Designing a nanobody against a group 1 truncated hemoglobin

A surface made of short helices and the loops between them poses a mixed chemical problem. Its nonpolar side chains offer packing, while its amides and exposed backbone need hydrogen-bond partners to replace any water that a binder displaces. The target here was such a surface on a group 1 truncated hemoglobin from Alphaproteobacteria, and the binder was a 117-residue nanobody. Nothing was measured, and every structure and outcome below came from computational prediction.

Target sequence: MTKWFSLCAVIIALGFSTPGQAETLYDKIGGQAAITQVVTRTLDLSLQDPRIKHTFARSKMDRLAKHISDQVCQLTGGPCIYTGVTMKKAHVGLELTTLHFNALVENLQQAMREANIPTATQNKLLALLAPMHRDVVEK

Starting nanobody: QVQLQESGGGLVQPGGSLRLSCAASGFTSSINDMRWYRQAPGEEREFVAFIRAKGDTTNYADSVKGRFTISRDNGKNTLYLQMNSLKPEDTAVYFCVATTKSLENSWGQGTQVTVSS

Structure prediction before any mutation:
Amino acid sequence: MTKWFSLCAVIIALGFSTPGQAETLYDKIGGQAAITQVVTRTLDLSLQDPRIKHTFARSKMDRLAKHISDQVCQLTGGPCIYTGVTMKKAHVGLELTTLHFNALVENLQQAMREANIPTATQNKLLALLAPMHRDVVEK
Amino acid sequence: QVQLQESGGGLVQPGGSLRLSCAASGFTSSINDMRWYRQAPGEEREFVAFIRAKGDTTNYADSVKGRFTISRDNGKNTLYLQMNSLKPEDTAVYFCVATTKSLENSWGQGTQVTVSS
């Protein structure tokens, strides 16, 4: 009579799902390629958005896209290091309002929908970015 | 306002093990996550491992996955990198990095790891 069938199957199947290897938000978004796509699209939408396009008048858009992509990569647990200035210093003198911030968030949400990022993943990214409101908005 | 100091580097034979430490001081309550990077002579800095300050998530470069383990001592503000099954390709200066929620980075000075017979 063979009673060890169930034990062997359990041991083999589960032995290599190790603790401490939980998927980062970076991986859930789709890594650097997806982050770059979303950031680039967010900026493209924002340059066409009459509510906020003027806030980018003096921006070097390629450099800005790289900096934002590095921020998102780093915040979400990826391998990148943001090397730009603080959020407060980067936005000083631009006179940004809550309305400008919200318009950018709407464009980010649209970019994430176009990239087929699940709503739960979108909300986690937005939660990581939300504290920057106080450093970005000068009101 | 965070200062970092690495230790634990040295010379080790292939297949051996080392544990690196990174002691954090200053305004350590601001730390959101920590990483290890490494740099071999003539190469760019390479990501090695990531840990969230809460300790709930980690990430590793493919080249070290399964051999290296990042961890953090909650009570002592110390980051660790346990390196097992070391290969000559792991020879580098290893740096720890602490990052705040506002993305301010603090780097250590580095510790040399040399894997050679």

Numbering runs sequentially along each chain, without an antibody numbering scheme. At the start, the binder's R35 in CDR1 hydrogen-bonded to the backbone of target Q74 and G78. Its framework residues Y37, F47 and W107 lay against target P79 and I81, while CDR2 reached target T24 and G77 and CDR3 gathered around target Q74. Every mutation was made in the binder, on the best design so far, called the baseline.

Round 1 tried T57->S + L103->F. T57 in CDR2 grazed target A22, and L103 in CDR3 packed against target Q71, Q74, L75 and M132. Binding-wise, the variant was predicted to be improved, and it became the baseline. S57 settled against target T24, while F103 kept the leucine's partners and added Y82. The larger ring probably filled this partly nonpolar patch better, although either mutation could have contributed.

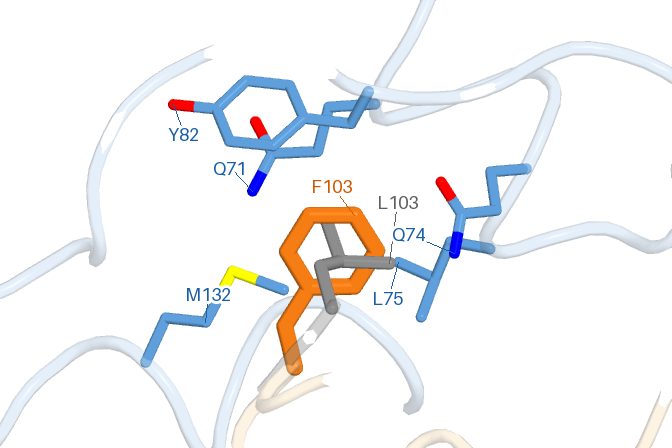
L103->F is shown with target Q71, Q74, L75, Y82 and M132, with the old side chain gray, the new one orange and target residues blue. Throughout, dashed lines are the polar contacts of just the one model drawn; the text follows the consensus of the predictions, so the two can differ.

Round 2 tested N59->H + T100->S. N59 in CDR2 touched target T24 and hydrogen-bonded to the backbone of G77, whereas T100 in CDR3 had no stable partner. Checked in silico, the pair looked like a large downgrade and was dropped. The variant could not be placed reliably on the target, so there were no contacts to explain the result.

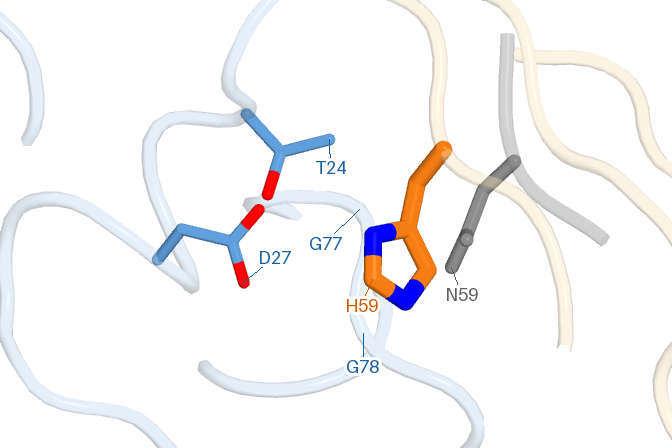
N59->H is shown with target T24, D27, G77 and G78.

Round 3 took the same pair with an addition in CDR1, giving I31->L + N59->H + T100->S. I31 made no lasting contact with the target. This set outperformed the baseline in the prediction and replaced it. H59 packed against target Y26 and hydrogen-bonded to D27, a sensible role for a ring that carries polar nitrogens, and the backbone of S100 bonded to target Q74. Only L31 separated this variant from the previous one, yet it too stayed off the target. It may have influenced loop shape, but the contacts did not explain the reversal.

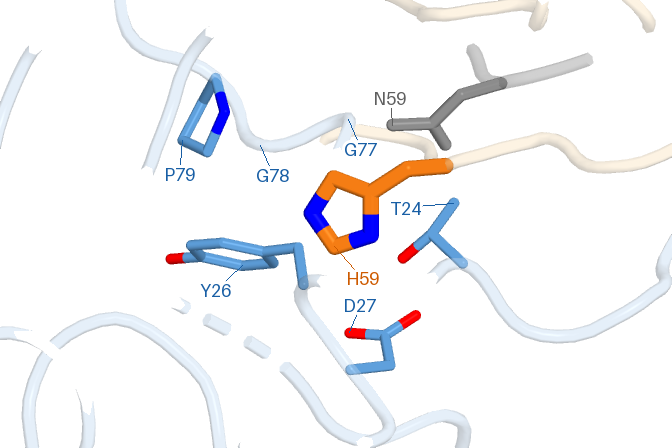
N59->H is shown with target T24, Y26, D27, G77, G78 and P79.

Round 4 restored two starting residues with S57->T + F103->L. By then S57 touched target A22 and T24, and F103 touched target Q71, Q74, L75, Y82, M87 and M132. As I read the prediction, this was a large loss for binding, and the baseline stood. L103 reached neither methionine, T57 lost T24, and the binder's T58 lost a backbone hydrogen bond to target A22. Flexible, sulfur-containing methionines pack well against aromatic rings, which may explain part of the difference.

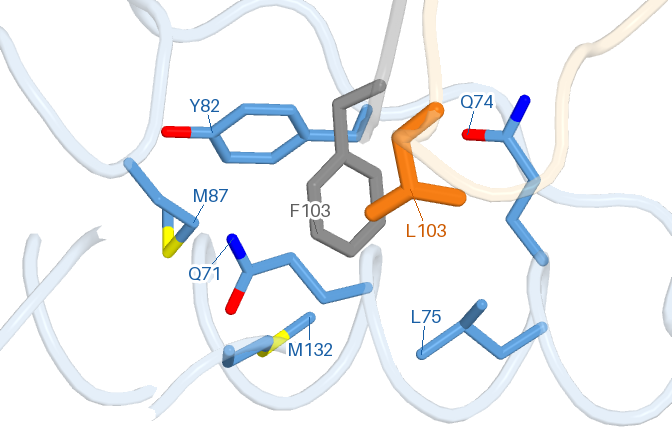
F103->L is shown with target Q71, Q74, L75, Y82, M87 and M132.

Round 5 combined R35->N + S57->D + F103->I. Besides its two backbone hydrogen bonds, R35 lay against target Q74 and I81, and S57 and F103 sat as just described. The mutations left a much weaker predicted binder, with no trustworthy pose, and were discarded. Asparagine lacks arginine's reach and isoleucine lacks phenylalanine's broad face, but three simultaneous changes prevented assigning blame.

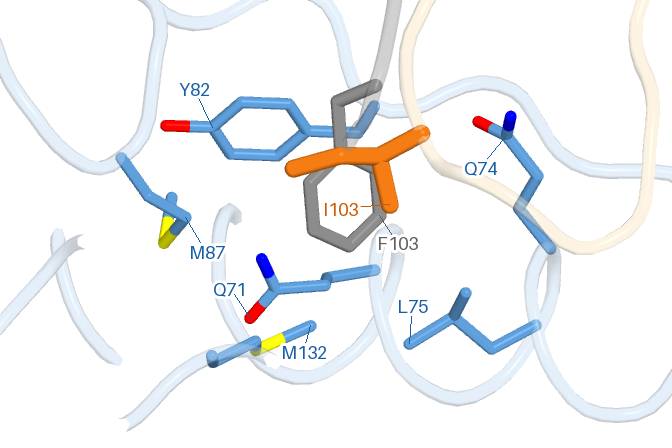
F103->I is shown with target Q71, Q74, L75, Y82, M87 and M132.

Round 6 introduced N32->R + K101->P + E104->D. N32 in CDR1 had no regular partner, while in CDR3, K101 rested on target L75 and E104 brushed target T86. In the computational screen, the set was predicted to leave binding about unchanged, and it was not adopted. R32 and D104 made no stable contacts, and P101 only skimmed L75. The binder's N105 lost its bond to the target Y82 backbone, while W107 gained packing on target I81. These positions may have been tolerant, or small effects may have cancelled.

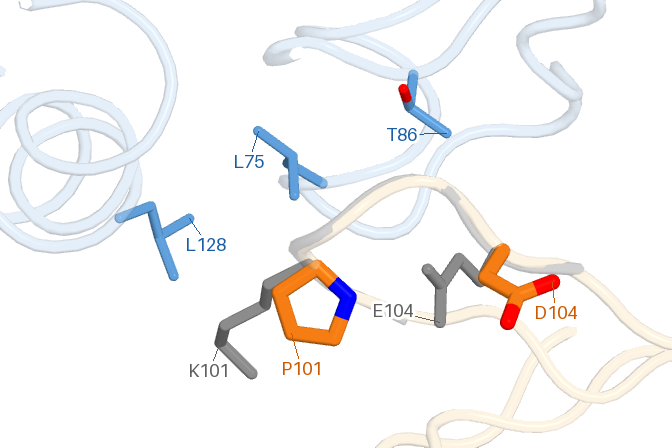
K101->P + E104->D is shown with target L75, T86 and L128.

Round 7 paired S57->T + K101->P, changing the residues that lay on target A22 and T24 and on L75, respectively. In terms of predicted binding, the variant was impaired, so the baseline stayed. T57 barely reached A22, and binder T58 again lost its backbone bond to that residue. Since P101 had been tolerated in round 6, suspicion fell on threonine, whose extra methyl group may have hindered the close approach of the two backbones.

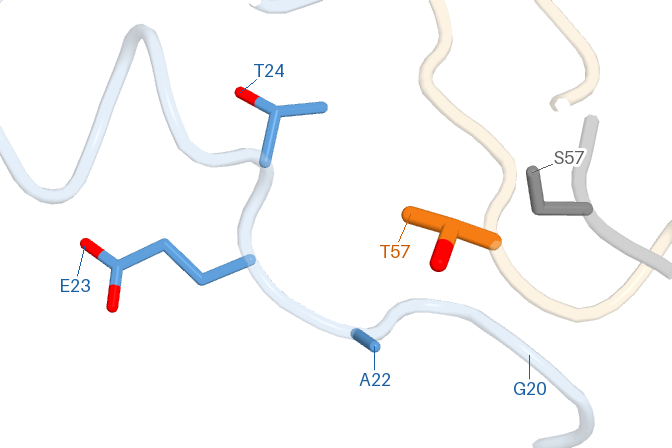
S57->T is shown with target G20, A22, E23 and T24.

Round 8 examined D56->K + S100->G. D56 in CDR2 lightly touched target A22, and S100 bonded through its backbone to target Q74. On computation this looked like a major downgrade, and it was set aside. K56 found target G20, but G100 lost contact, binder N105 lost its hydrogen bond to Q74, and K101 left target L75. Glycine also has a backbone to offer, so its flexibility may have been the trouble, loosening CDR3. The charge reversal at 56 could also have mattered.

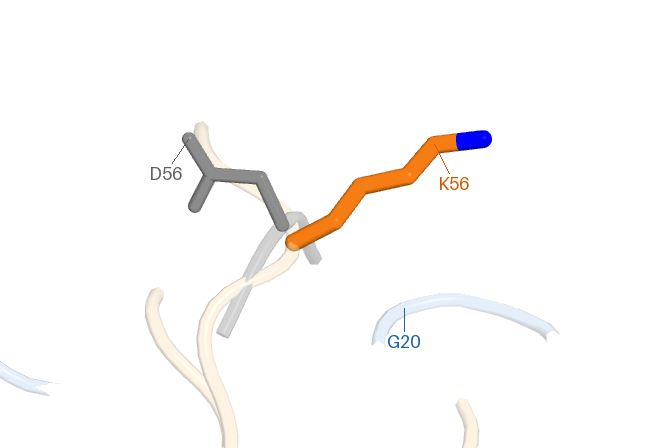
D56->K is shown with target G20.

Round 9 made D56->N + H59->N + K101->P. D56 grazed target A22, H59 engaged target Y26 and D27, and K101 lay on target L75. The set underperformed the baseline in the model and was not kept. N56 formed a backbone hydrogen bond with A22, but N59 exchanged both histidine contacts for a bond to the target G77 backbone, and P101 lost L75. Giving up Y26 and D27 was a plausible cost.

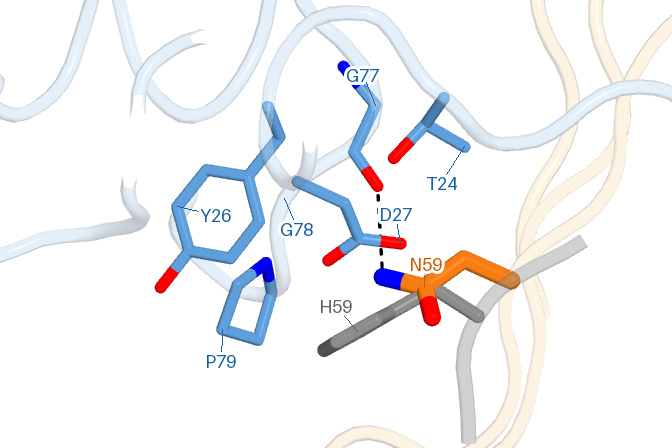
H59->N is shown with target T24, Y26, D27, G77, G78 and P79.

Round 10 tried H59->F + S102->R. H59 held the same two partners, and S102 in CDR3 just brushed target T86. I read the computed result as a heavy loss for binding, leaving the baseline in place. F59 packed on target Y26 and D27 but could not hydrogen-bond to the carboxylate. R102 formed a salt bridge with target D135, while binder K101 and F103 lost target L75 and Q74, respectively. The salt bridge apparently did not pay for the missing contacts.

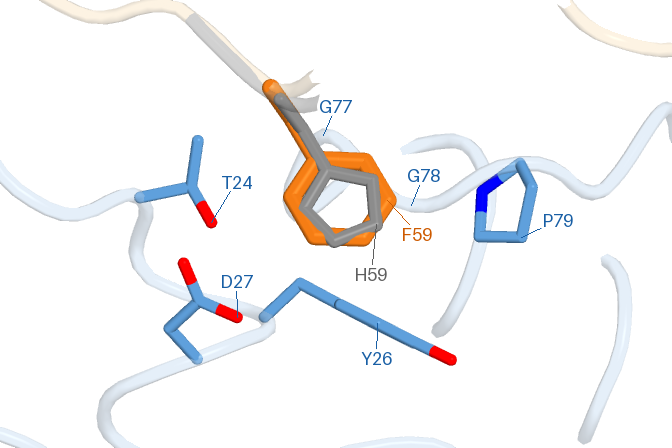
H59->F is shown with target T24, Y26, D27, G77, G78 and P79.

Round 11 combined R35->L + V97->N + N105->P. R35 bonded to the backbone of target Q74 and G78, V97 in CDR3 skimmed target I81, and N105 bonded to target Q74 and the Y82 backbone. The result was a far weaker binder by prediction, without a dependable pose, and it was rejected. Neither leucine nor proline has a side chain that can donate a hydrogen bond, so the central polar network probably went unsatisfied.

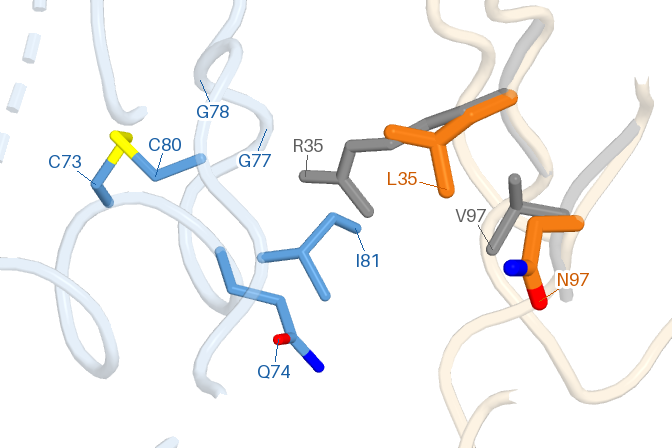
R35->L + V97->N is drawn on the baseline's pose with target C73, Q74, G77, G78, C80 and I81.

Round 12 tested S29->F + R52->S. S29 in CDR1 had no steady partner, and neither did R52 in CDR2, although it had bonded to the target L75 backbone in the starting design. The screen predicted that the pair would strengthen binding, and it became the baseline. Neither new residue held a contact, though binder N105 gained packing on target I81. An indirect effect on the loops was possible, but the contacts offered little explanation.

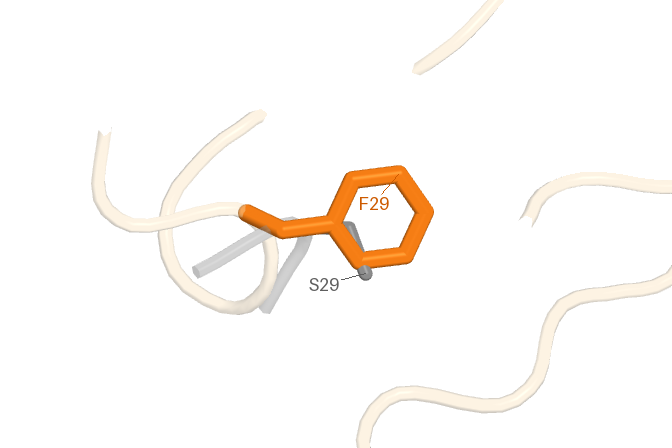
S29->F is shown with no target residue near enough to draw.

Round 13 changed CDR3 with T99->D + S100->M + S102->R. In the new baseline, T99 packed on target Q74, S100 only grazed it, and S102 had no partner. As for binding, the modelled variant was impaired, and it was not carried forward. R102 again paired with target D135, but D99 barely met Q74 and M100 made no stable contact. Binder R35, K101 and N105 all lost packing, suggesting that disruption at the center outweighed a gain at the edge.

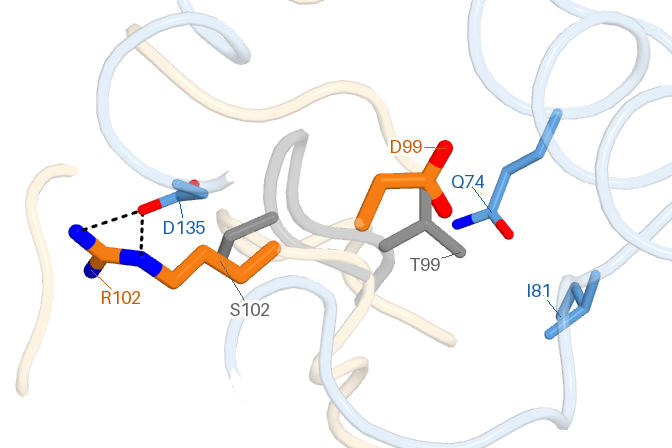
T99->D + S102->R is shown with target Q74, I81 and D135.

Round 14 introduced K101->D + F103->M. K101 lay on target L75, and F103 occupied the patch running from target Q71 to M87 and M132. Checked in silico, the pair looked like a severe downgrade, and the baseline held. D101 left L75 and barely reached target R134. M103, like leucine in round 4, missed both target methionines, again suggesting that a nonpolar side chain also needed the ring's size and shape.

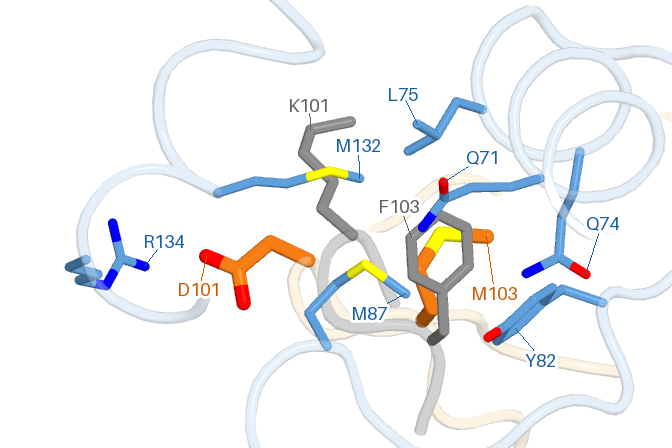
K101->D + F103->M is shown with target Q71, Q74, L75, Y82, M87, M132 and R134.

Round 15 made D33->V + K101->I + N105->L. D33 in CDR1 had no consistent contact, K101 touched target L75, and N105 engaged target Q74, I81 and Y82. The set fell far below the baseline in the prediction and was dropped. No convincing pose emerged. Leucine resembles asparagine in size but cannot make its hydrogen bonds, which was one possible cause among the three changes.

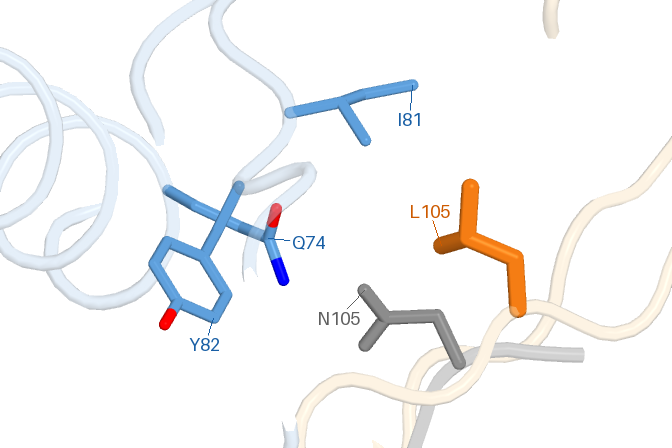
N105->L is shown with target Q74, I81 and Y82.

Round 16 paired S100->D + N105->D. S100 brushed target Q74, and N105 bonded to Q74 and the Y82 backbone. To my eye the prediction showed a large loss for binding, and neither mutation was kept. The pose was again uncertain. Aspartate keeps asparagine's shape but lacks its donor group, and bringing two negative charges into an interface may have carried a steep cost in lost hydration.

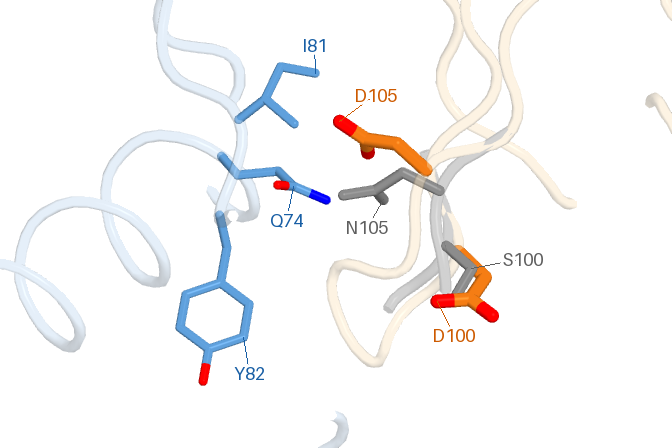
S100->D + N105->D is drawn on the baseline's pose with target Q74, I81 and Y82.

Round 17 tried T58->S + K101->R. T58 in CDR2 packed on target Q21 and bonded backbone to backbone with A22, while K101 rested on target L75. These conservative mutations left a weaker predicted binder and were not retained. S58 kept its contacts and added a hydrogen bond to Q21, but R101 left L75 and only grazed target P131. Losing L75 may have contributed, although round 6 had tolerated a weakened contact there.

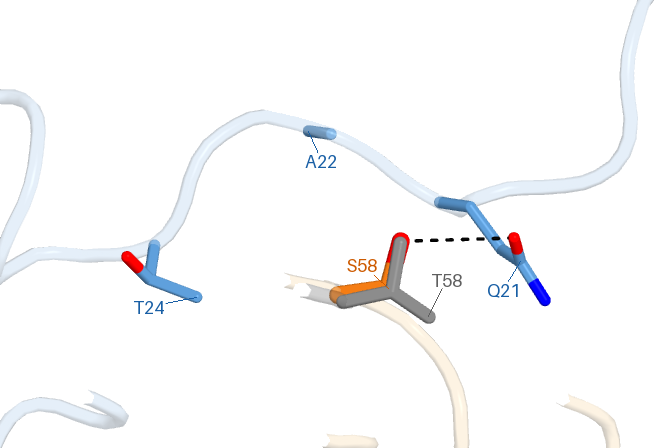
T58->S is shown with target Q21, A22 and T24.

Round 18 combined F50->W + D56->E + S102->D. F50 in CDR2 lay on target T24 and G77, D56 now shared a backbone hydrogen bond with target A22, and S102 had no partner. In the screen, the set was predicted to weaken binding greatly, and the baseline remained. W50 kept the same partners, but binder E56 and T58 lost their bonds to A22, S57 lost T24, and H59 lost its bond to target D27. The bulkier ring may have displaced CDR2, and D102 sat near target D135, where like charges would repel.

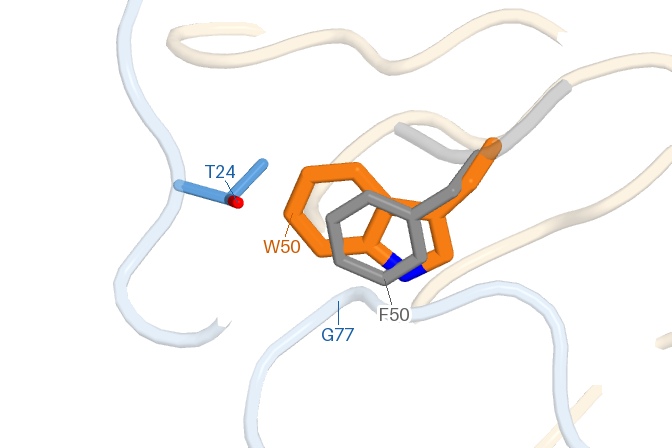
F50->W is shown with target T24 and G77.

The best design overall came from round 12 and carried S29->F + I31->L + R52->S + T57->S + N59->H + T100->S + L103->F. It was predicted to bind far better than the starting nanobody, with moderate confidence in the modelled interface.

Final nanobody: QVQLQESGGGLVQPGGSLRLSCAASGFTFSLNDMRWYRQAPGEEREFVAFISAKGDSTHYADSVKGRFTISRDNGKNTLYLQMNSLKPEDTAVYFCVATSKSFENSWGQGTQVTVSS

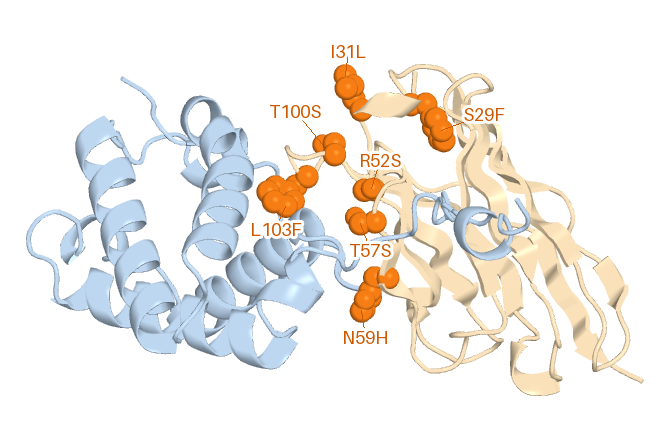
The whole final complex is shown with the target pale blue, the binder pale orange and the side chains that differ from the start as orange spheres.

Taken together, the predictions favored a polar center with close packing around it. Binder R35 and N105 supplied hydrogen bonds to target Q74 and the nearby backbone, and every set that replaced either one lost a reliable pose. Phenylalanine suited position 103, where it reached target M87 and M132 as well as Q71, Q74, L75 and Y82. Binder Y37, F47 and W107 covered target P79 and I81, although they were never varied.

In CDR2, the predictions favored F50 against target T24 and G77, a small serine at 57 beside the backbone bonds to target A22, and a histidine at 59 that could both pack on Y26 and bond to D27. They argued against nonaromatic residues at 103, side chains unable to donate hydrogen bonds at 35 and 105, added negative charge in CDR3, and reaching for target D135 at the expense of central contacts. Most of these lessons rested on mutations made together, and the favored F29, L31 and S52 made no steady contact at all, so each preference remains a hypothesis for experiment.